Researcher: The surface in question is a mostly helical patch of SarZ, a transcriptional regulator from Bacillota. The binder is a nanobody, with both chains numbered sequentially rather than by an antibody scheme.

Target: MEKHSIGRYIASIYRYQSILINKQFEQYGIGCGQHTILINIALNPGINQKDLSERVKIDRANTHRAIKKLEALGYIHTDRDEDDKQIIRSCLTEKGEKLMPSIKSGLHDITEIMIKNFEDPEREEITNLLQKIEENVQKYVKSLRDDS

Starting binder: QVQLVESGGGLVQAGGSLRLSCAASGRVSSIEAMGWFRQAPGKEREIVGAIELAFRVEYYADSVRGRVTISRDYAQNTVYLQMNSLKPEDTAVYYCAAELRNTGFRIYLESEYDYWGQGTQVTVSS

Modelled complex:
């Protein structure tokens, strides 16, 4: 009997979740990736691009592209740091602030699609197990960088 | 209905560390964010740090950035504040707070929090 790899499920779920996110937020001009960047700017006003890239686990180039897109859409504004003009910091605009409840609600809807048939104990259990998986992988990946 | 109980406060010398705990009970599955605030004598209550629980996004006030870490134990419905390199300026009553409303991601704003603990005293001696 072949044991199913959790890696296959994670990859498949990520692809389907990305489709749902893109569909949910297309009316706002944003998609998968941009929503994550926007959320992290909302939670960390004035965050610089390096820190943002590290928090969202998206490389610097893609993070920069998302910032430029969000700025062009009017959801964020960027300013150069007072002390180091090479540092660019991001904050929400009023338009961006007004969008955030819709982003949160849309993500809740997507989560409900994924766990529709789960009882409350199962909802808590799956969250905990996914967090443990994430922590294990993050710790191991960090150890590879430190050893290289 | 959510109840929050802080513990772990006390007296510590400058340079020391403390770990505060916030145990949540009641409708804990509805909690969307948890925050730690502090109020020093004669000052307004201020944010120390907060965590948005669905996406594990953390916020820390500049005055404590790099010295504190928020973590959560899902099994025990407990949020922790690990404070290191404590300074006399960190002396305050520390409060745990919870947000249950879906009002956005402004977890750093005191007004977003619906439920509050009673507070625990942290005193840092020089």
């Amino acid at each position: 009997m072949e044991k199913h790899s959790i890696g296959r499920y994670i990859a498949s779920i990520y692809r389907y979740q990305s489709i749902l996110i893109n569909k949910q937020f297309e009316q706002y001009g944003i998609g998968c990736g941009q929503h994550t960047i926007l959320i992290n700017i909302a939670l960390n006003p004035g965050i610089n691009q390096k820190d943002l890239s590290e928090r969202v686990k998206i490389d610097r180039a893609n993070t920069h592209r998302a910032i430029k897109k969000l700025e062009a859409l009017g959801y964020i504004h960027t300013d150069r740091d007072e002390d180091d003009k090479q540092i660019i910091r991001s904050c929400l605009t009023e338009k961006g602030e007004k969008l955030m409840p819709s982003i949160k609600s849309g993500l809740h809807d997507i989560t409900e699609i994924m766990i529709k048939n789960f009882e409350d104990p199962e909802r808590e259990e799956i969250t905990n197990l996914l967090q443990k998986i994430e922590e294990n992988v993050q710790k191991y990946v960090k150890s590879l960088r430190d050893d290289s | 209905q959510v109840q929050l109980v802080e513990s772990g406060g006390g007296l510590v010398q400058a340079g020391g560390s403390l770990r505060l705990s916030c145990a949540a009970s009641g409708r804990v599955s509805s909690i969307e964010a948890m925050g730690w605030f502090r109020q020093a004598p004669g000052k307004e209550r201020e944010i120390v740090g907060a965590i948005e629980l669905a996406f594990r996004v953390e916020y820390y006030a500049d005055s404590v950035r790099g010295r504190v870490t928020i973590s959560r134990d899902y099994a025990q419905n407990t949020v922790y504040l690990q404070m290191n390199s404590l300074k006399p300026e960190d002396t305050a009553v520390y409060y745990c707070a919870a947000e249950l409303r879906n009002t956005g991601f402004r977890i750093y704003l005191e007004s977003e929090y619906d439920y509050w603990g009673q507070g625990t005293q942290v005193t840092v001696s020089s």

Modeller: All structures and binding effects here are computed predictions, not experimental measurements.

Researcher: Does the R106W variant retain less affinity than the starting baseline?

Modeller: Yes, it is predicted to retain less. This CDR3 position trades positive charge for an aromatic ring, but neither design has a reliable pose to explain the drop.

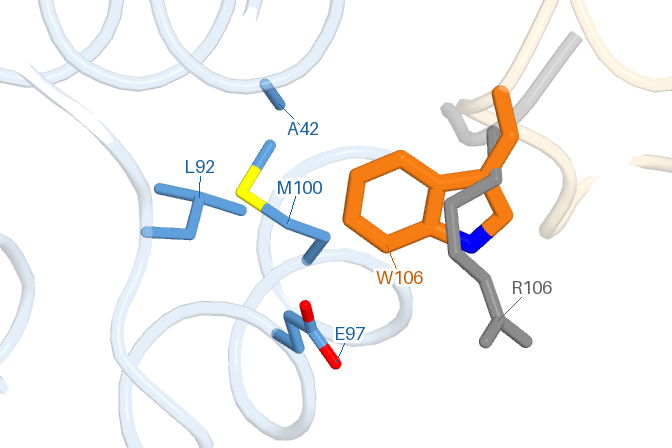
R106W, old side chain gray and new orange, with target A42, L92, E97 and M100 in blue. Each close-up shows one of several predicted models, with close polar atoms joined by dashes; the description keeps to bonds found in a majority of the models.

Researcher: Is it true that Y108A would leave binding unaffected?

Modeller: Yes, predicted binding is essentially unaffected, and the baseline stays. CDR3 loses a ring, and the binder's placement remains uncertain.

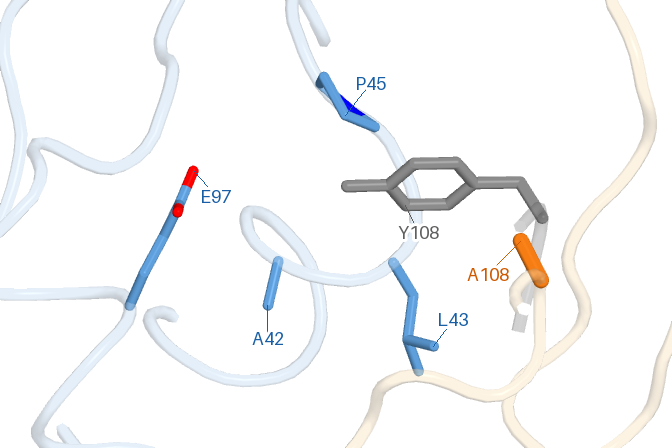
Y108A with target A42, L43, P45 and E97.

Researcher: Can T103P out-bind the baseline?

Modeller: Yes, it is predicted to, and it becomes the baseline. The binder now has a credible pose, with this CDR3 proline against target P101. Proline restricts the backbone, which may steady the loop.

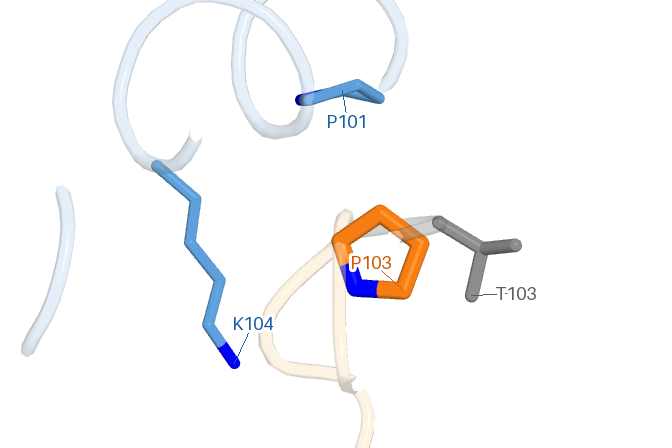
T103P with target P101 and K104.

Researcher: Were the binder to carry Y59F+P103G+F105W, how would it fare?

Modeller: Far better, by prediction, and all three carry forward. In CDR3, F105 lies against target I39, L43, M100 and K104, whereas W105 covers target A42, L92, E97, M100 and P101. The larger ring plausibly suits this mostly nonpolar patch. Binder G103 only grazes target P101, while CDR2's F59 settles against target N44, which the tyrosine merely brushes.

Binder R106 gains a salt bridge to target E97 and binder S29 meets target E124, though binder N102 loses its backbone hydrogen bond to target K104. No single change can take the credit.

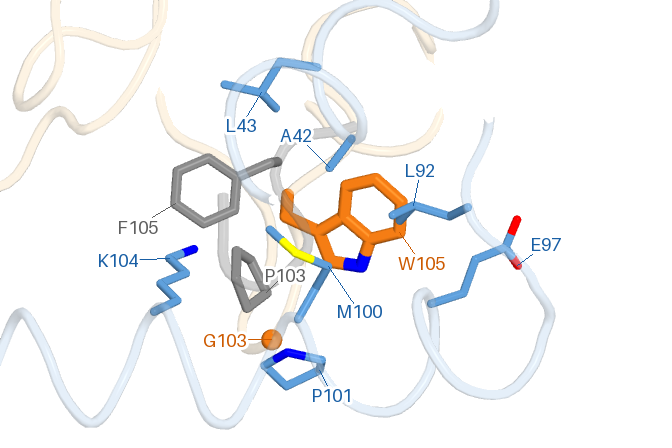
F105W+P103G with target A42, L92, E97, M100 and P101.

Researcher: Would E32P+E58H+W105L bind better or worse than this baseline?

Modeller: Far worse, in the prediction, with no dependable pose. In the baseline, binder E32 pairs with target K104, binder E58 makes backbone hydrogen bonds to target N44 and R55, and binder W105 packs broadly. Disturbing any of these could be responsible.

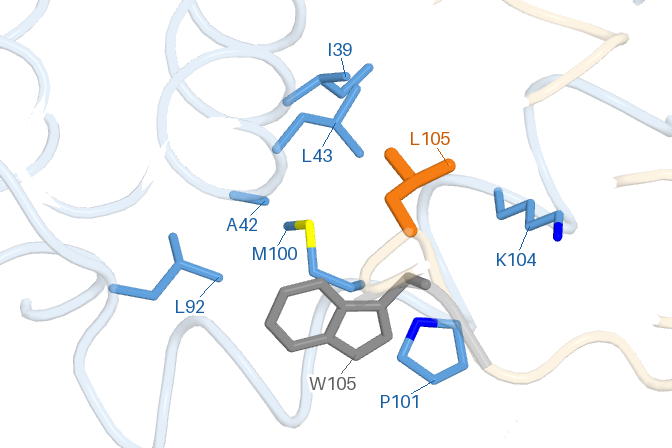
W105L with target A42, L92, M100 and P101.

Researcher: Does F55I retain less affinity than the baseline?

Modeller: Yes, far less is predicted. This CDR2 residue touches target I39 and L107 either way, so its own contacts don't explain the drop. Elsewhere, binder S29 leaves target E124 and binder E52 leaves target L43, suggesting a shifted fit.

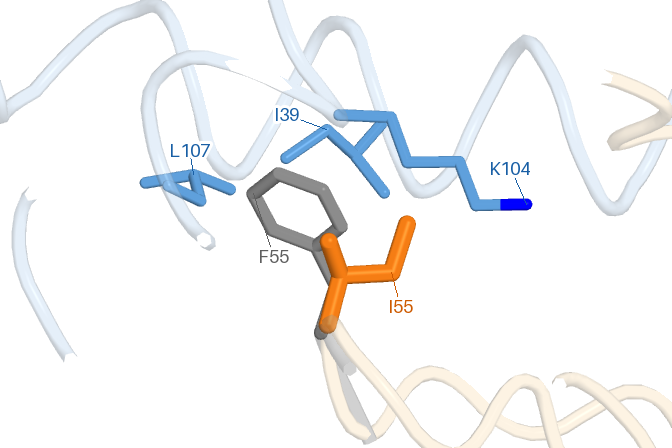
F55I, the old binder overlaid on the new pose, with target I39, K104 and L107.

Researcher: Is it true that G104D would leave binding unaffected?

Modeller: No, modelled binding drops sharply. The CDR3 glycine's backbone hydrogen bond to target K104 disappears, and aspartate finds no stable partner. Binder W105 slides from target L92 and E97 toward I39, L43 and K104. Glycine may permit a loop shape that side chains hinder.

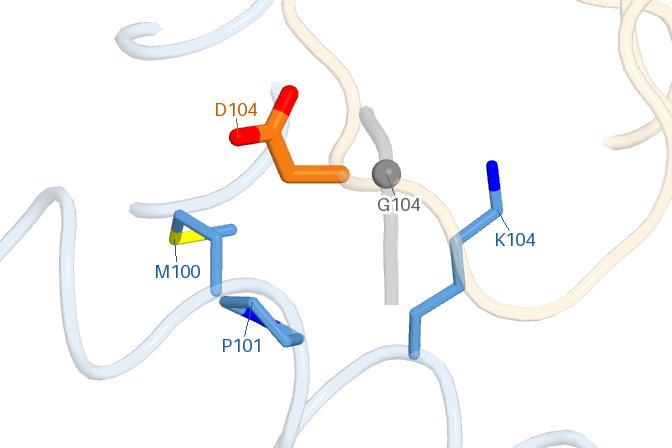
G104D, the old binder overlaid on the new pose, with target M100, P101 and K104.

Researcher: Can R56L+V57L out-bind the baseline?

Modeller: No, it is expected to fall short. In CDR2, position 56 trades a salt bridge with target E134 for packing against Q131, and position 57 keeps target L43 but loses N40. Binder S29, E52 and F55 also lose contacts. The missing charge pair may matter, but it isn't isolated.

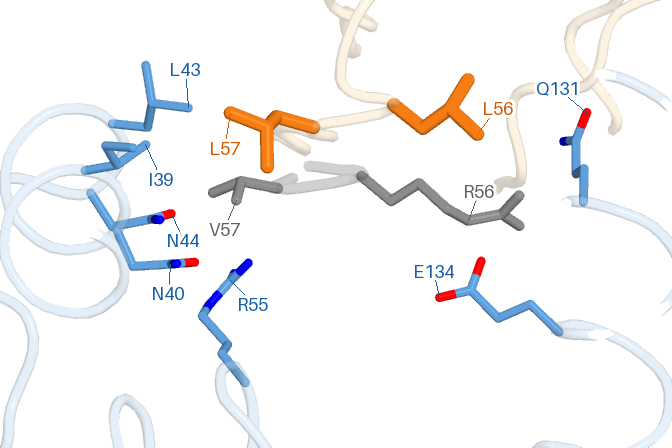
R56L+V57L with target N40, L43, Q131 and E134.

Researcher: Were the binder to carry L100F+G104S+R106K, how would it fare?

Modeller: Likely far worse, as modelled. Within CDR3, F100 loses leucine's faint contact with target K104, and S104 only skims that lysine, without glycine's hydrogen bond. Binder K106 preserves the bridge to target E97. Binder W105 gains contacts, including a hydrogen bond to target M100's backbone, but binder S29, E52 and V57 lose packing.

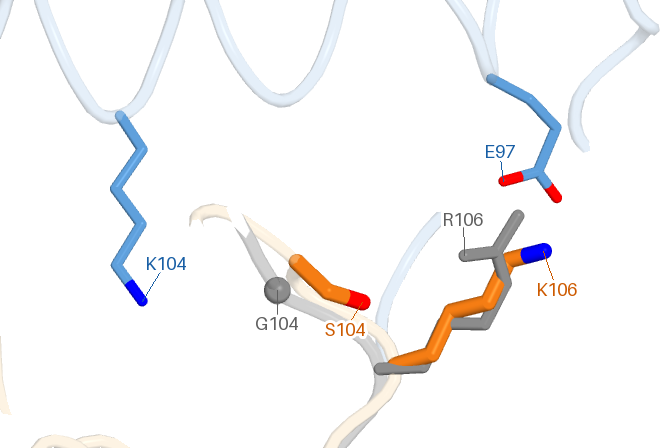
G104S+R106K with target E97 and K104.

Researcher: Would F55Y+G103S bind better or worse than the baseline?

Modeller: Far worse, by prediction. Binder Y55 keeps target I39 but exchanges L107 for L43, and binder S103 loses glycine's light touch on target P101. Binder V57 leaves target N40, and binder E58 loses its backbone hydrogen bonds. Either added hydroxyl might unsettle CDR2.

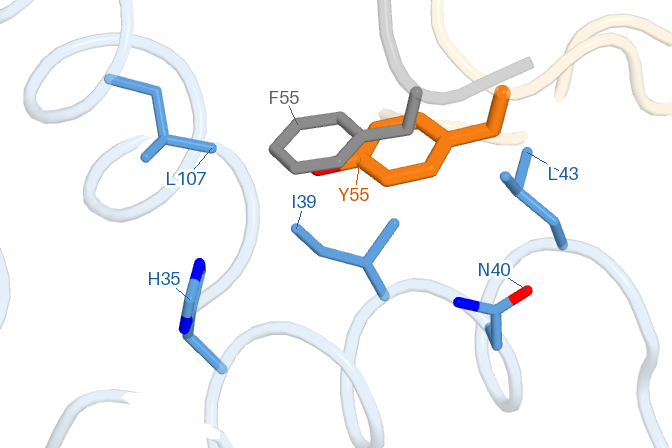
F55Y with target I39, N40, L43 and L107.

Researcher: Does F59P+R101M retain less affinity than the baseline?

Modeller: Yes, its computed affinity is far lower. Binder P59 only grazes target L43 and N44, while CDR3's M101 trades a faint contact with target K104 for packing against H108. Binder E58 gains a salt bridge to target R55 but loses its backbone hydrogen bonds, perhaps because the neighbouring proline distorts the strand.

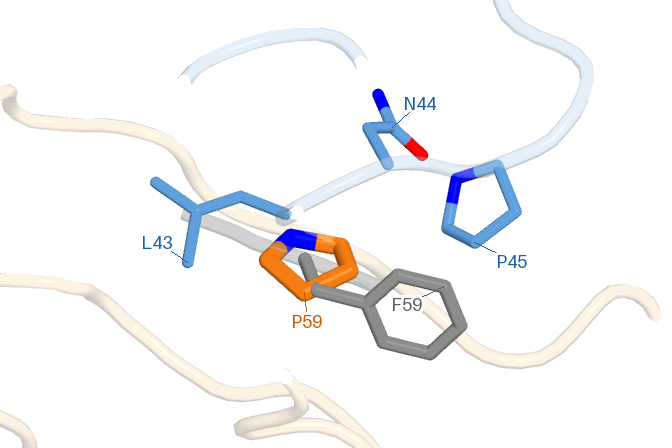
F59P with target L43, N44 and P45.

Researcher: Is it true that E58L+Y108R would leave binding unaffected?

Modeller: No, predicted binding falls steeply. Binder L58 keeps the backbone bond to target R55 but not N44, and binder R108 keeps target P45 but not L43. Binder V57 and F59 also lose packing. Arginine may suit this nonpolar spot poorly, though the earlier Y108A is neutral in a design without a settled pose.

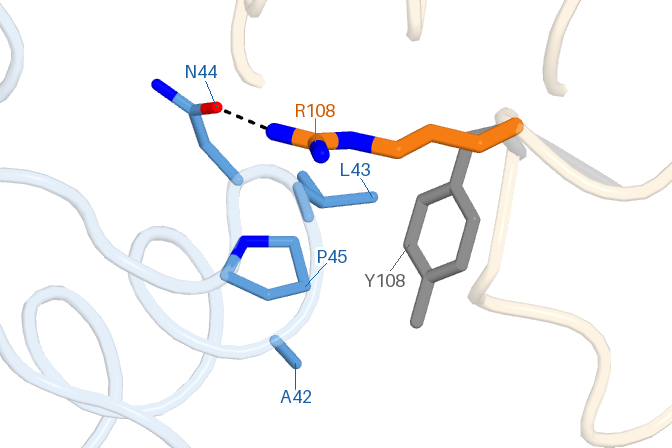
Y108R with target L43, N44 and P45.

Researcher: Can W105I+R106H out-bind the baseline?

Modeller: No, it is predicted to fall far short, and cannot be placed reliably. Isoleucine lacks tryptophan's broad face, and mostly neutral histidine is a poor salt-bridge partner for target E97. Either could contribute.

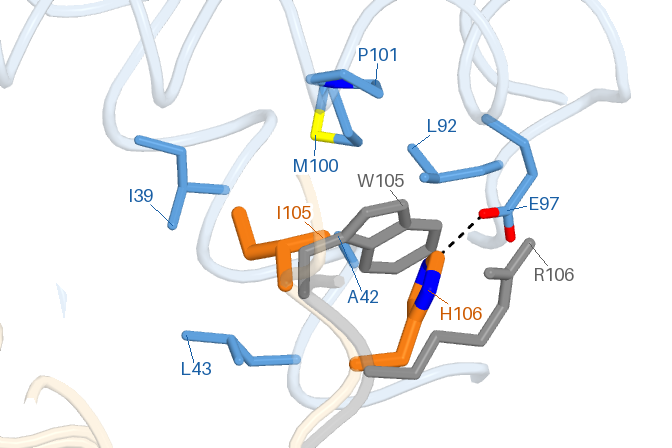
W105I+R106H with target A42, L92, E97, M100 and P101.

Researcher: Were the binder to carry S29R+F55V, how would it fare?

Modeller: Likely better, as computed, and it becomes the baseline. In CDR1, R29 replaces serine's contact with target E124 with a salt bridge to D120. The smaller binder V55 keeps target I39 but loses L107. The new charge pair may outweigh that loss, especially given how F55I fares, but neither change appears alone.

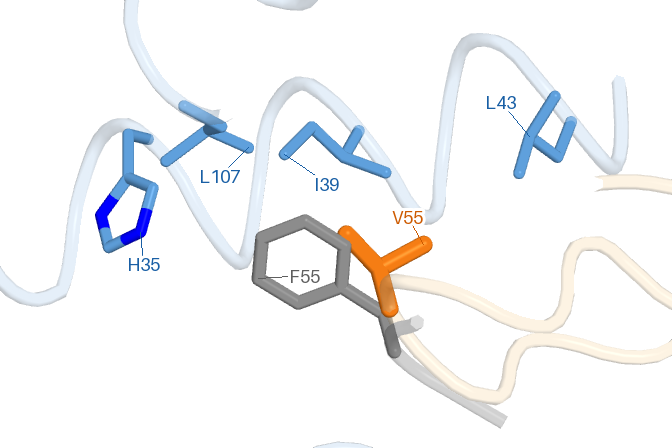
F55V with target H35, I39, L43 and L107.

Researcher: Would R29H+R56K+F59L bind better or worse than this baseline?

Modeller: Worse, in the prediction. Binder H29 rests against target E124 without the D120 bridge, while binder K56 still pairs with target E134. Binder L59 moves from target N44 to L43, and binder Y108 loses target L43 and P45. New contacts, including a bridge from binder E99 to target K104, apparently don't compensate.

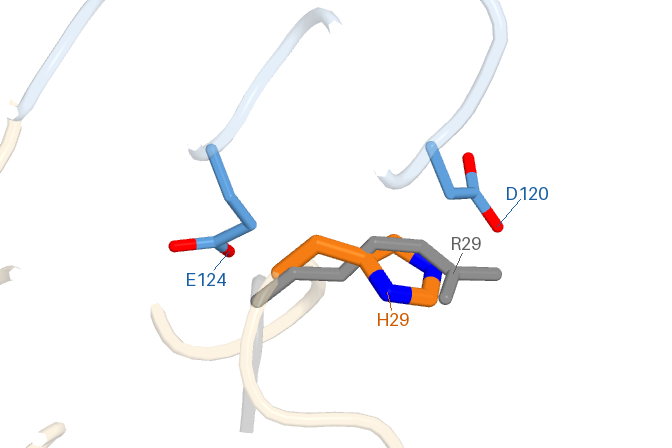
R29H with target D120 and E124.

Researcher: Which design is best overall?

Modeller: The one carrying S29R+F55V+Y59F+T103G+F105W, predicted to bind far better than the start, with a confidently modelled interface.

Its sequence: QVQLVESGGGLVQAGGSLRLSCAASGRVRSIEAMGWFRQAPGKEREIVGAIELAVRVEFYADSVRGRVTISRDYAQNTVYLQMNSLKPEDTAVYYCAAELRNGGWRIYLESEYDYWGQGTQVTVSS

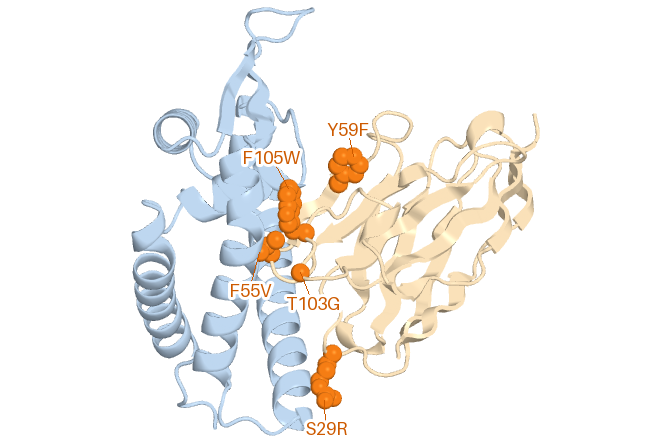
The final complex, target pale blue and binder pale orange, with side chains that differ from the start as orange spheres.

Researcher: What does this target want from a binder?

Modeller: In CDR3, the predictions favor glycine at 104 bonding to target K104, tryptophan at 105 over target A42, L92, M100 and P101, and a positive side chain at 106 facing target E97. Binder Y108 covers target L43 and P45. In CDR2, they favor nonpolar contact from 55 to target I39, with V57, E58 and F59 preserving packing and backbone bonds around target N40, L43, N44 and R55. Binder arginines at 29 and 56 meet target D120 and E134.

They disfavor the binder changes G104D, F55I and R106W individually. Smaller aliphatic residues at 105, proline at 59 and loss of charge at 56 also look best avoided, though that evidence comes only from combined changes.